User: How can a binder cover a site where exposed hydrophobic side chains lie among charges of both signs? The target is holo-[acyl-carrier-protein] synthase from Bacillus anthracis.

Target sequence: MIVGIGIDIIELNRIEKMLDGKLKFMERILTENERNVAKGLKGSRLTEFVAGRFAAKEAYSKAVGTGIGKEVSFLDIEVRNDDRGKPILITSTEHIVHLSISHSKEFAVAQVVLESSSS

Starting minibinder, 90 residues: NLFLEKYLSKDFFYRTLRIALAFPDEEFSEEDIKEAIEFVHEISGVPYSIAKRGVELAIEFIEYIEEKGYDIYNLTNEESEKLLEEFKNQ

Structure prediction before any mutation:
């Protein structure tokens, strides 16, 4: 049974500005593992990666329905790629989490669907 | 709280709250608050004055939750929504 849906869209130029600035954006939003992946990226690929991860965590928070709590803290959510390169969202939830991330030239979009594991 | 009801969407407020909680370790220093405001301003594209007010309200709400005796990191969805509605009506 689907118990939550969330979507988030973010402008890539906003992420690019934050990455060029003084803000500790990546330290506040990305886990250590995610930051290690980011170290191997440059330019637009880095911007897309960071924007996609931010959008994914925001979409997850919307799907959960709360604005706060341990399940929605940025550093308690981690997005990894599986063996096929598909993004998967790892967190402490009991639900099955489905994630999709897309990019255009100007935007990153993430969608999360939460499915009850005990339906 | 009239500003929260009239000018801020729930999505914007919750995003602002998550950002505010990501910046301070245990205390809201002046520098952490300023950094959080700049983060909200840049990521949301709202005017700086709106981002500033949003962060101020988020901090007030965090303090309200603590004053009510809740652990902000252990709220249920129901508790969070109830506390927000109570906060909005002050």
């Amino acid at each position: 049974m689907i118990v939550g849906i969330g979507i988030d869209i973010i402008e890539l130029n906003r992420i690019e500005k934050m990455l060029d600035g003084k803000l500790k954006f990546m330290e506040r939003i990305l886990t250590e593992n995610e930051r290690n992946v980011a170290k191997g990226l440059k330019g637009s690929r880095l911007t897309e990666f960071v924007a996609g991860r931010f959008a994914a965590k925001e979409a997850y928070s919307k799907a959960v329905g709360t604005g706060i709590g341990k399940e929605v803290s940025f550093l308690d959510i981690e997005v990894r790629n599986d063996d096929r390169g598909k993004p998967i969202l790892i967190t402490s939830t009991e639900h099955i989490v489905h994630l999709s991330i897309s990019h255009s030239k100007e935007f990153a979009v993430a969608q999360v669907v939460l499915e009850s594991s005990s339906s | 709280n009239l500003f929260l009801e009239k000018y801020l969407s729930k999505d914007f407020f919750y995003r602002t709250l998550r950002i505010a909680l990501a910046f301070p370790d245990e205390e809201f220093s002046e520098e952490d608050i300023k950094e959080a405001i700049e983060f909200v301003h840049e990521i949301s594209g709202v005017p700086y004055s709106i981002a500033k007010r949003g962060v101020e309200l988020a901090i007030e709400f965090i303090e309200y939750i603590e004053e009510k005796g809740y652990d902000i990191y252990n709220l249920t969805n129901e508790e969070s929504e109830k506390l927000l509605e109570e906060f909005k009506n002050q």

Expert: It needs to bury the nonpolar surface while giving nearby charges suitable partners. All structures and binding effects here are computed, not measured.

Initially, the binder's helix 2 pairs Arg15 with target Asp8 and Glu58, and Arg18 with the same glutamate. On its helix 3, Phe39 and Ile43 cover a hydrophobic patch that includes target Met18 and Phe54. Its helix 5 meets the target loop around Thr66. Each design is compared with the baseline, the best design so far, and all substitutions are in the binder.

User: What happens with arginine 15 to asparagine and glycine 45 to aspartate?

Expert: The design is predicted to bind far worse, and no reliable binding arrangement emerges. Short, neutral asparagine cannot replace arginine's salt bridges to target Asp8 and Glu58. That is a plausible cause, although the loop substitution at 45 may contribute.

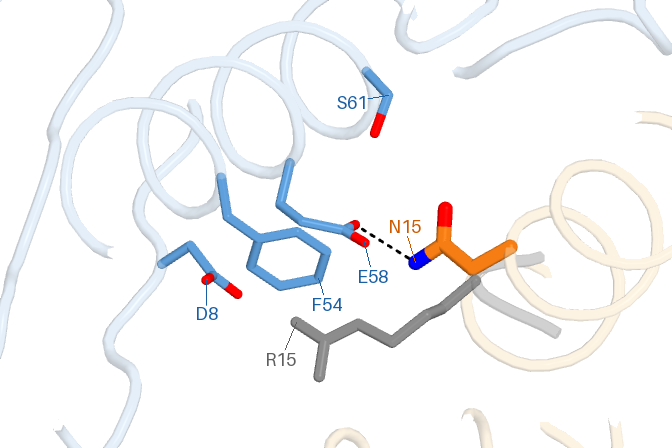
Arginine 15 to asparagine, with the old side chain gray, the new one orange, and target Asp8, Phe54, Glu58 and Ser61 blue. These views use one predicted model apiece and draw its polar contacts as dashes; the text follows the consensus of the predictions, so the two can differ.

User: And phenylalanine 12 to leucine with asparagine 74 to aspartate?

Expert: The predicted effect is neutral, so the baseline stays. Position 12 on helix 2 has no lasting target contact, and loop position 74 only grazes target Lys70, even with a negative charge.

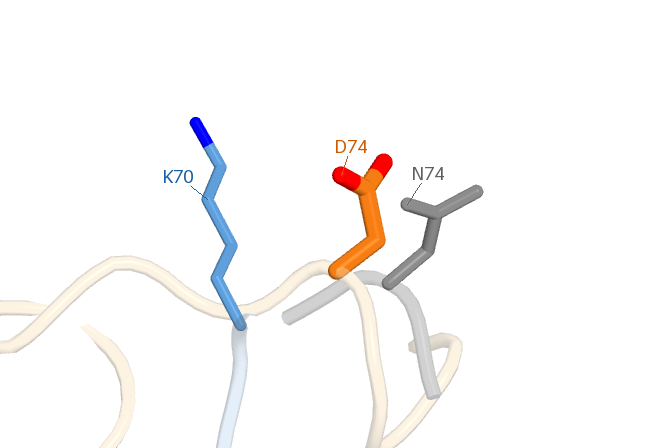
Asparagine 74 to aspartate, beside target Lys70.

User: What about phenylalanine 23 to tyrosine and serine 80 to alanine?

Expert: The modelled interface improves, and both enter the baseline. Either ring at 23 rests against target Arg28. On helix 5, Ala80 fits against target Thr66 and Ile68, whereas serine only brushes the latter. A methyl group may suit that surface better than a hydroxyl, but neither substitution is tested alone.

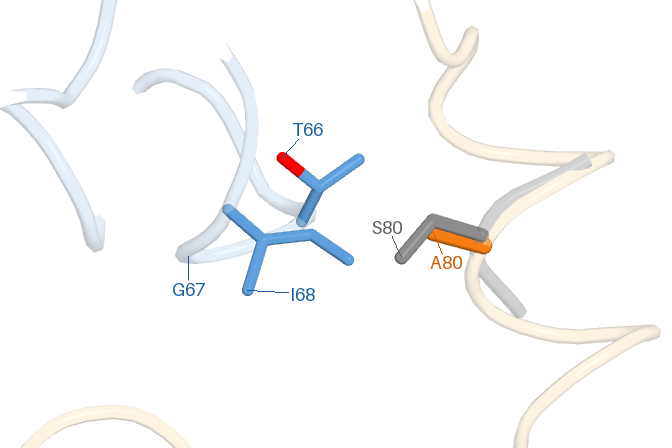
Serine 80 to alanine, with target Thr66, Gly67 and Ile68.

User: How do proline 24 to arginine and glutamate 42 to isoleucine fare?

Expert: They are predicted to stabilize the complex, and both are kept. On helix 3, Ile42 gives up a salt bridge to target Lys17 but lies against target Arg14 as well as Lys17 and Met18. The binder's Arg24 has no steady partner, though its loop neighbor Asp25 now pairs with target Arg28. Either region could supply the gain.

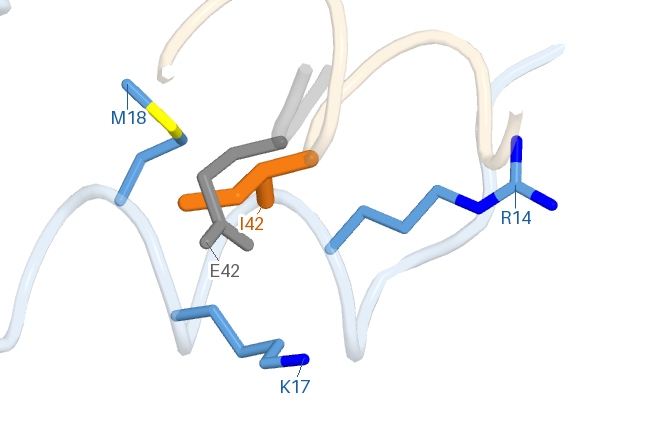
Glutamate 42 to isoleucine, with target Arg14, Lys17 and Met18.

User: What of alanine 22 to leucine and glycine 45 to glutamate?

Expert: The predicted effect is slightly negative, so neither is kept. Leu22 repeats alanine's contacts. Glu45 forms a salt bridge with target Arg14 but approaches the like-charged target Glu11, while binder Asp25 and Asp32 lose their bridges to target Arg28. These costs may outweigh the new pairing.

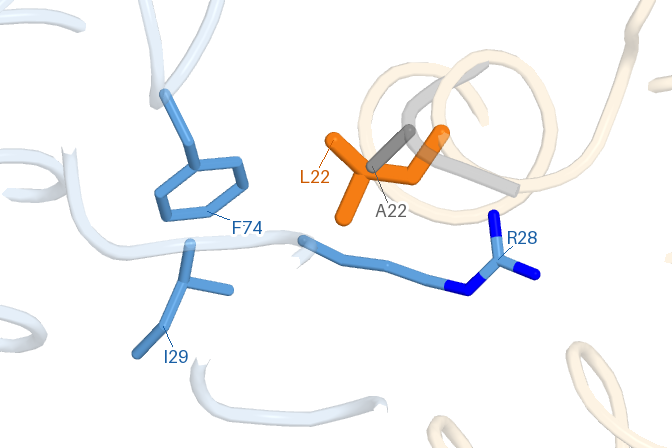
Alanine 22 to leucine, near target Arg28, Ile29 and Phe74.

User: And asparagine 74 to aspartate with asparagine 77 to proline?

Expert: Predicted binding is about the same, and the baseline holds. On helix 5, proline still touches target Thr66 but loses asparagine's hydrogen bonds to target Val64 and Thr66. New contacts, including a salt bridge from binder Asp11 to target Lys62, may compensate.

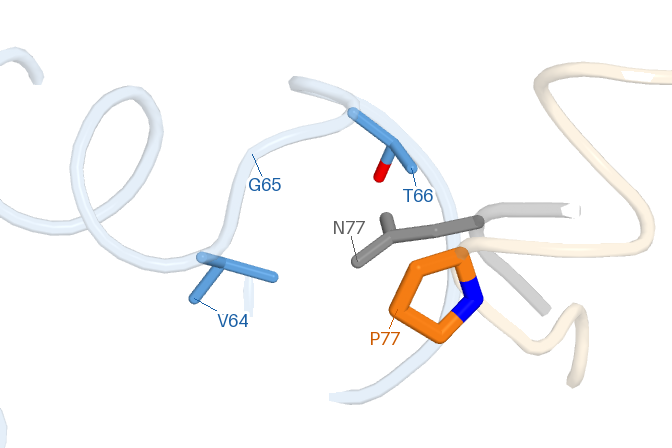
Asparagine 77 to proline, with target Val64, Gly65 and Thr66.

User: What follows from isoleucine 43 to phenylalanine and alanine 80 to serine?

Expert: The modelled interface deteriorates, so both are dropped. Phe43 adds contact with target Met18 but loses a backbone hydrogen bond to target Arg14, and Ser80 no longer rests on target Ile68. The bulkier ring, the polar hydroxyl or both could be responsible.

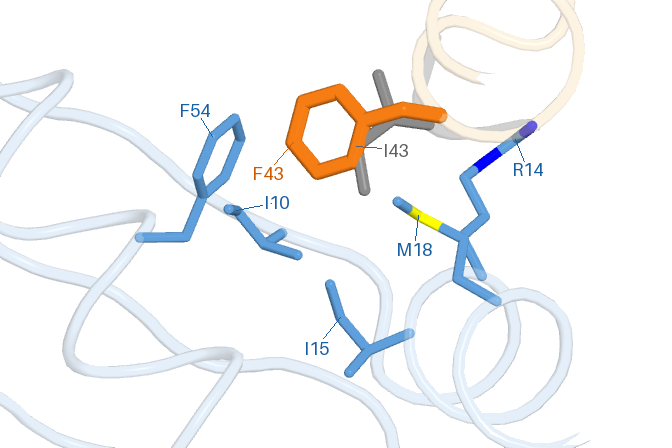
Isoleucine 43 to phenylalanine, among target Ile10, Arg14, Ile15, Met18 and Phe54.

User: How about serine 44 to threonine with asparagine 74 to aspartate?

Expert: This design is predicted to bind slightly better and becomes the baseline. Thr44 keeps the backbone hydrogen bond to target Arg14, and Asp74 still only skims target Gly69 and Lys70. The contacts do not explain the gain.

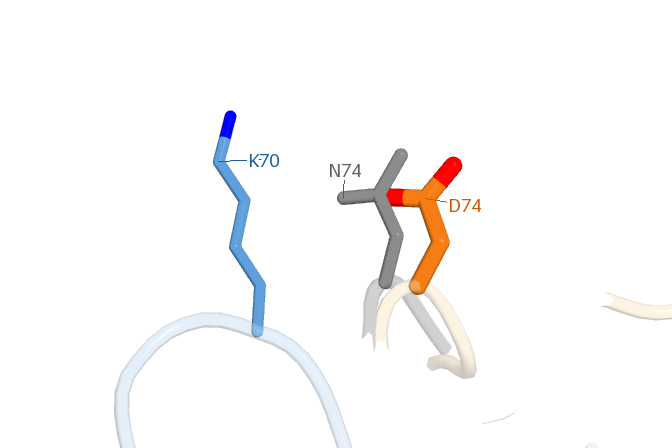
Asparagine 74 to aspartate, next to target Lys70.

User: And isoleucine 42 to tryptophan with glycine 45 to glutamine?

Expert: The pair is predicted to destabilize the complex and is set aside. Trp42 retains target Lys17 and Met18 but loses target Arg14, which Gln45 now touches. The broad indole may fit this surface less well than isoleucine, or the loop may favor glycine's flexibility.

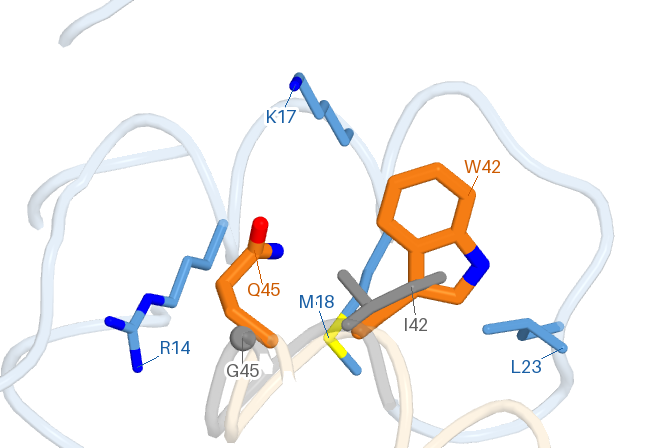
Isoleucine 42 to tryptophan and glycine 45 to glutamine, with target Arg14, Lys17, Met18 and Leu23.

User: What do glutamate 35 to methionine and asparagine 77 to serine do?

Expert: They leave predicted binding essentially unchanged, and neither is adopted. Met35 trades a salt bridge with target Lys24 for nonpolar contact with target Leu23, perhaps an even exchange. Ser77 packs less but preserves the hydrogen bonds to the target backbone at Val64 and Thr66.

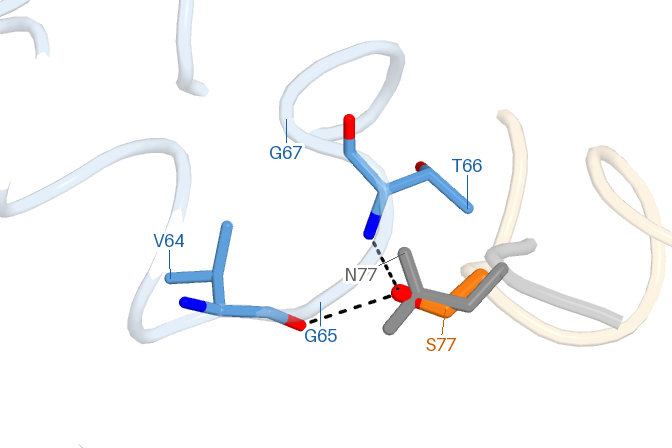
Asparagine 77 to serine, alongside target Val64 through Gly67.

User: What about leucine 4 to methionine, aspartate 32 to asparagine and asparagine 89 to lysine?

Expert: The predicted effect is slightly positive, and all three carry forward. Positions 4 and 89 make no persistent target contact, and Asn32 gives up a salt bridge to target Arg28. Meanwhile, binder Tyr23 gains a hydrogen bond to the backbone of target Lys24, and binder Phe39 reaches target Leu23, possibly offsetting that loss.

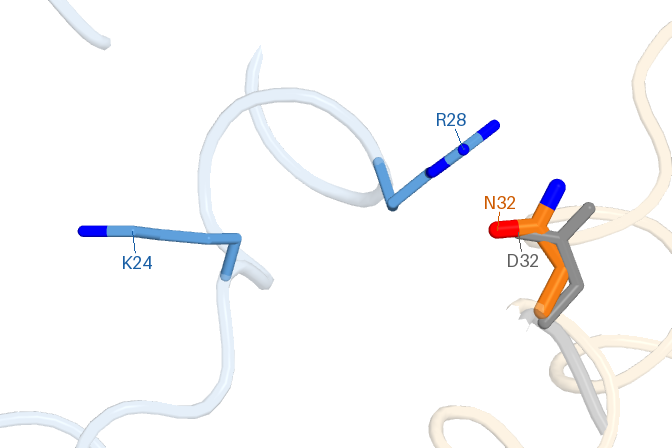
Aspartate 32 to asparagine, near target Lys24 and Arg28.

User: And isoleucine 42 to glutamine, asparagine 77 to proline and leucine 83 to phenylalanine?

Expert: The design is predicted to bind worse, so the baseline stands. Gln42 keeps only target Met18, losing Arg14 and Lys17, while Pro77 forfeits the hydrogen bonds to target Val64 and Thr66. Either loss could matter. Position 83 has no steady contact before or after.

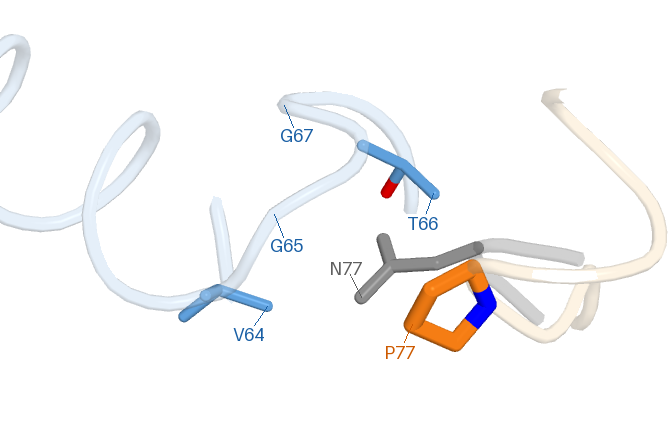
Asparagine 77 to proline, beside target Val64 through Gly67.

User: How do aspartate 11 to glutamine and isoleucine 42 to tyrosine compare?

Expert: Their predicted effect is negative, and neither stays. Neutral Gln11 loses the salt bridge to target Lys62. Tyr42, like tryptophan, loses contact with target Arg14, which hints that aromatic rings fit poorly here, though the two effects cannot be separated.

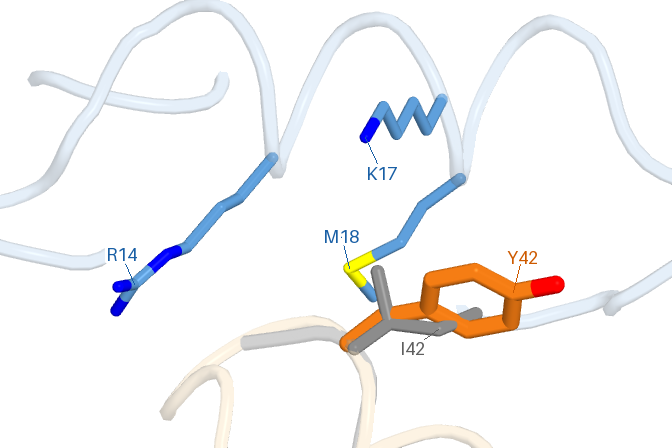
Isoleucine 42 to tyrosine, with target Arg14, Lys17 and Met18.

User: What happens with arginine 18 to asparagine and glutamate 81 to leucine?

Expert: The modelled interface deteriorates sharply, and both are discarded. Arg18 forms a salt bridge with target Glu58, lies against target Ser61, Gly67 and Phe74, and hydrogen-bonds to the backbone of target Thr66. Asparagine manages only a hydrogen bond to that glutamate and contact with the phenylalanine. Losing arginine's reach and charge probably matters, although Leu81 also loses touch with target Thr66.

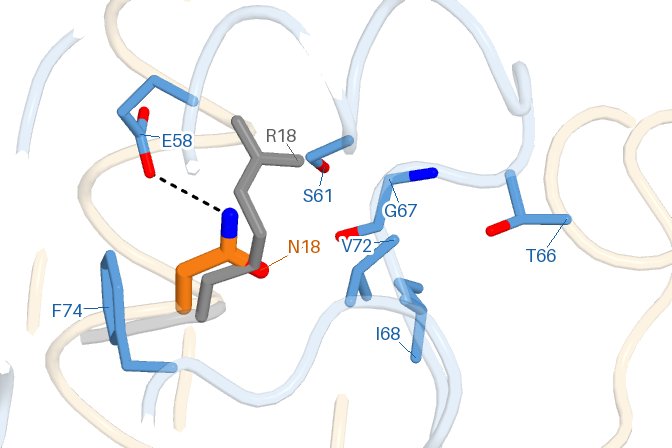
Arginine 18 to asparagine, with target residues including Glu58, Ser61, Thr66 and Phe74.

User: And aspartate 11 to glutamate, phenylalanine 12 to leucine and asparagine 77 to proline?

Expert: Together they are predicted to destabilize the complex and are not kept. Glu11 still pairs with target Lys62, but the longer side chain brings its charge near target Asp8. Leu12 has no steady contact, and Pro77 again loses hydrogen bonds. Repulsion may add to that loss.

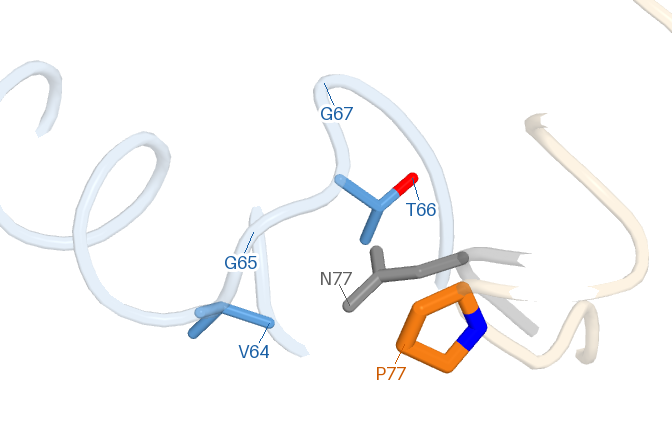
Asparagine 77 to proline, near target Val64 through Gly67.

User: What about tyrosine 23 to phenylalanine and isoleucine 42 to glutamate?

Expert: Predicted binding hardly changes, so the baseline remains. Phe23 loses the hydrogen bond to target Lys24 but gains contact with target Phe25 and a backbone hydrogen bond to target Arg28. Glu42 exchanges contact with target Arg14 for the salt bridge to target Lys17. Both restore starting residues, which cautions against crediting the earlier gains to Tyr23 or Ile42 alone.

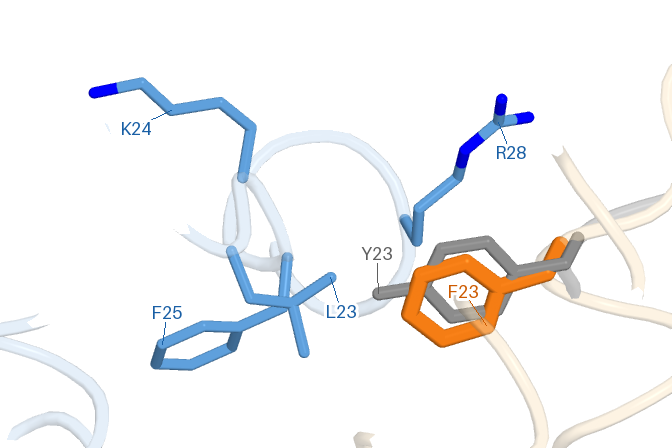
Tyrosine 23 to phenylalanine, with target Leu23, Lys24, Phe25 and Arg28.

User: How do tyrosine 14 to histidine and leucine 17 to tryptophan fare?

Expert: This design is predicted to bind worse and is dropped. Position 14 moves from target Thr66 and Ile68 to target Ser61 and Gly67. Trp17 keeps target Ile68 and adds a hydrogen bond to target Glu71. However, binder Arg18 loses its hold on target Thr66 and Gly67, suggesting that the new contacts disturb how helix 2 meets this loop.

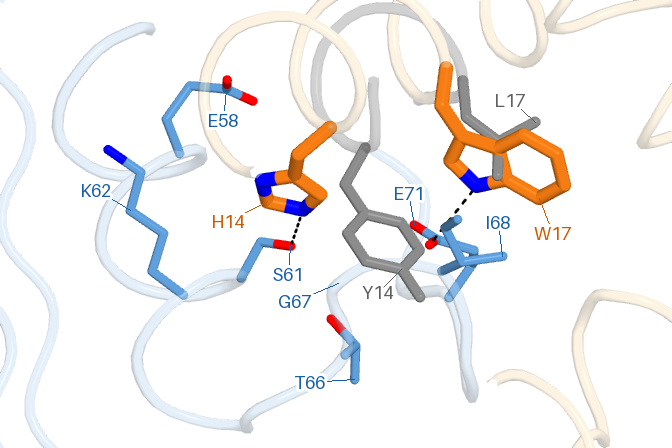
Tyrosine 14 to histidine and leucine 17 to tryptophan, with target residues including Ser61, Thr66, Gly67, Ile68 and Glu71.

User: And tyrosine 23 to phenylalanine, glutamate 38 to lysine and asparagine 77 to proline?

Expert: The predicted effect is negative, leaving the baseline in place. Phe23 makes the same exchange as before, and Lys38 touches target Leu23 as glutamate does. Position 77 loses its hydrogen bonds, and binder Tyr14 slips off target Thr66 and Ile68. A looser fit at that loop may explain the result, though proline is tolerated in one earlier design.

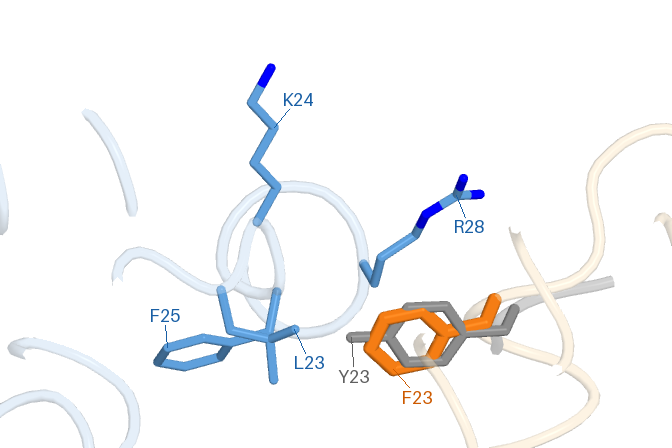
Tyrosine 23 to phenylalanine, beside target Leu23, Lys24, Phe25 and Arg28.

User: Which design is best overall?

Expert: The current baseline, which is predicted to bind far better than the start and has a confidently modelled interface. Its new residues are Met4, Tyr23, Arg24, Asn32, Ile42, Thr44, Asp74, Ala80 and Lys89.

Final sequence: NLFMEKYLSKDFFYRTLRIALAYRDEEFSEENIKEAIEFVHIITGVPYSIAKRGVELAIEFIEYIEEKGYDIYDLTNEEAEKLLEEFKKQ

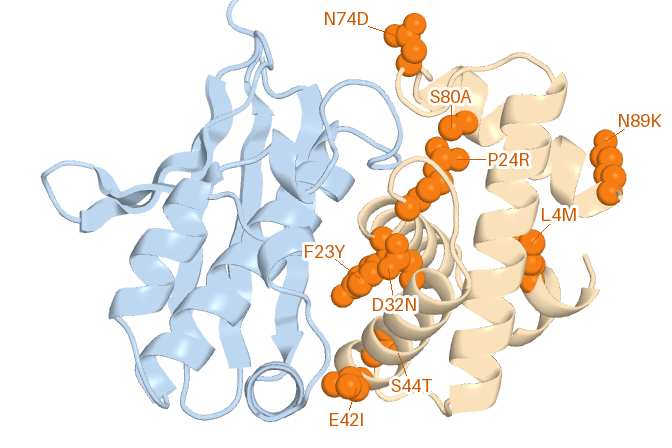
The whole final complex, with the target pale blue, the binder pale orange, and side chains that differ from the start as orange spheres.

User: What does this target want from a binder?

Expert: The predictions favor long, positive side chains at binder positions 15 and 18, facing target Asp8 and Glu58. Both of the largest setbacks remove one of these arginines, each alongside another substitution. Nearby, binder Asp11 pairs with target Lys62, and binder Tyr14 and Leu17 cover target Ile68.

On helix 3, the favored designs keep Phe39, which is never varied, and Ile43 on the hydrophobic patch. Position 42 appears to accept either isoleucine for packing or glutamate for a salt bridge. On helix 5, the predictions lean toward a small nonpolar residue at 80 and a hydrogen-bond donor, asparagine or serine, at 77.

They disfavor designs with aromatic rings at 42 or 43, glutamine at 42, a replacement for Gly45, histidine at 14 with tryptophan at 17, acidic groups close to the target's own, and usually proline at 77. Because the substitutions come in groups, each of these preferences remains an inference.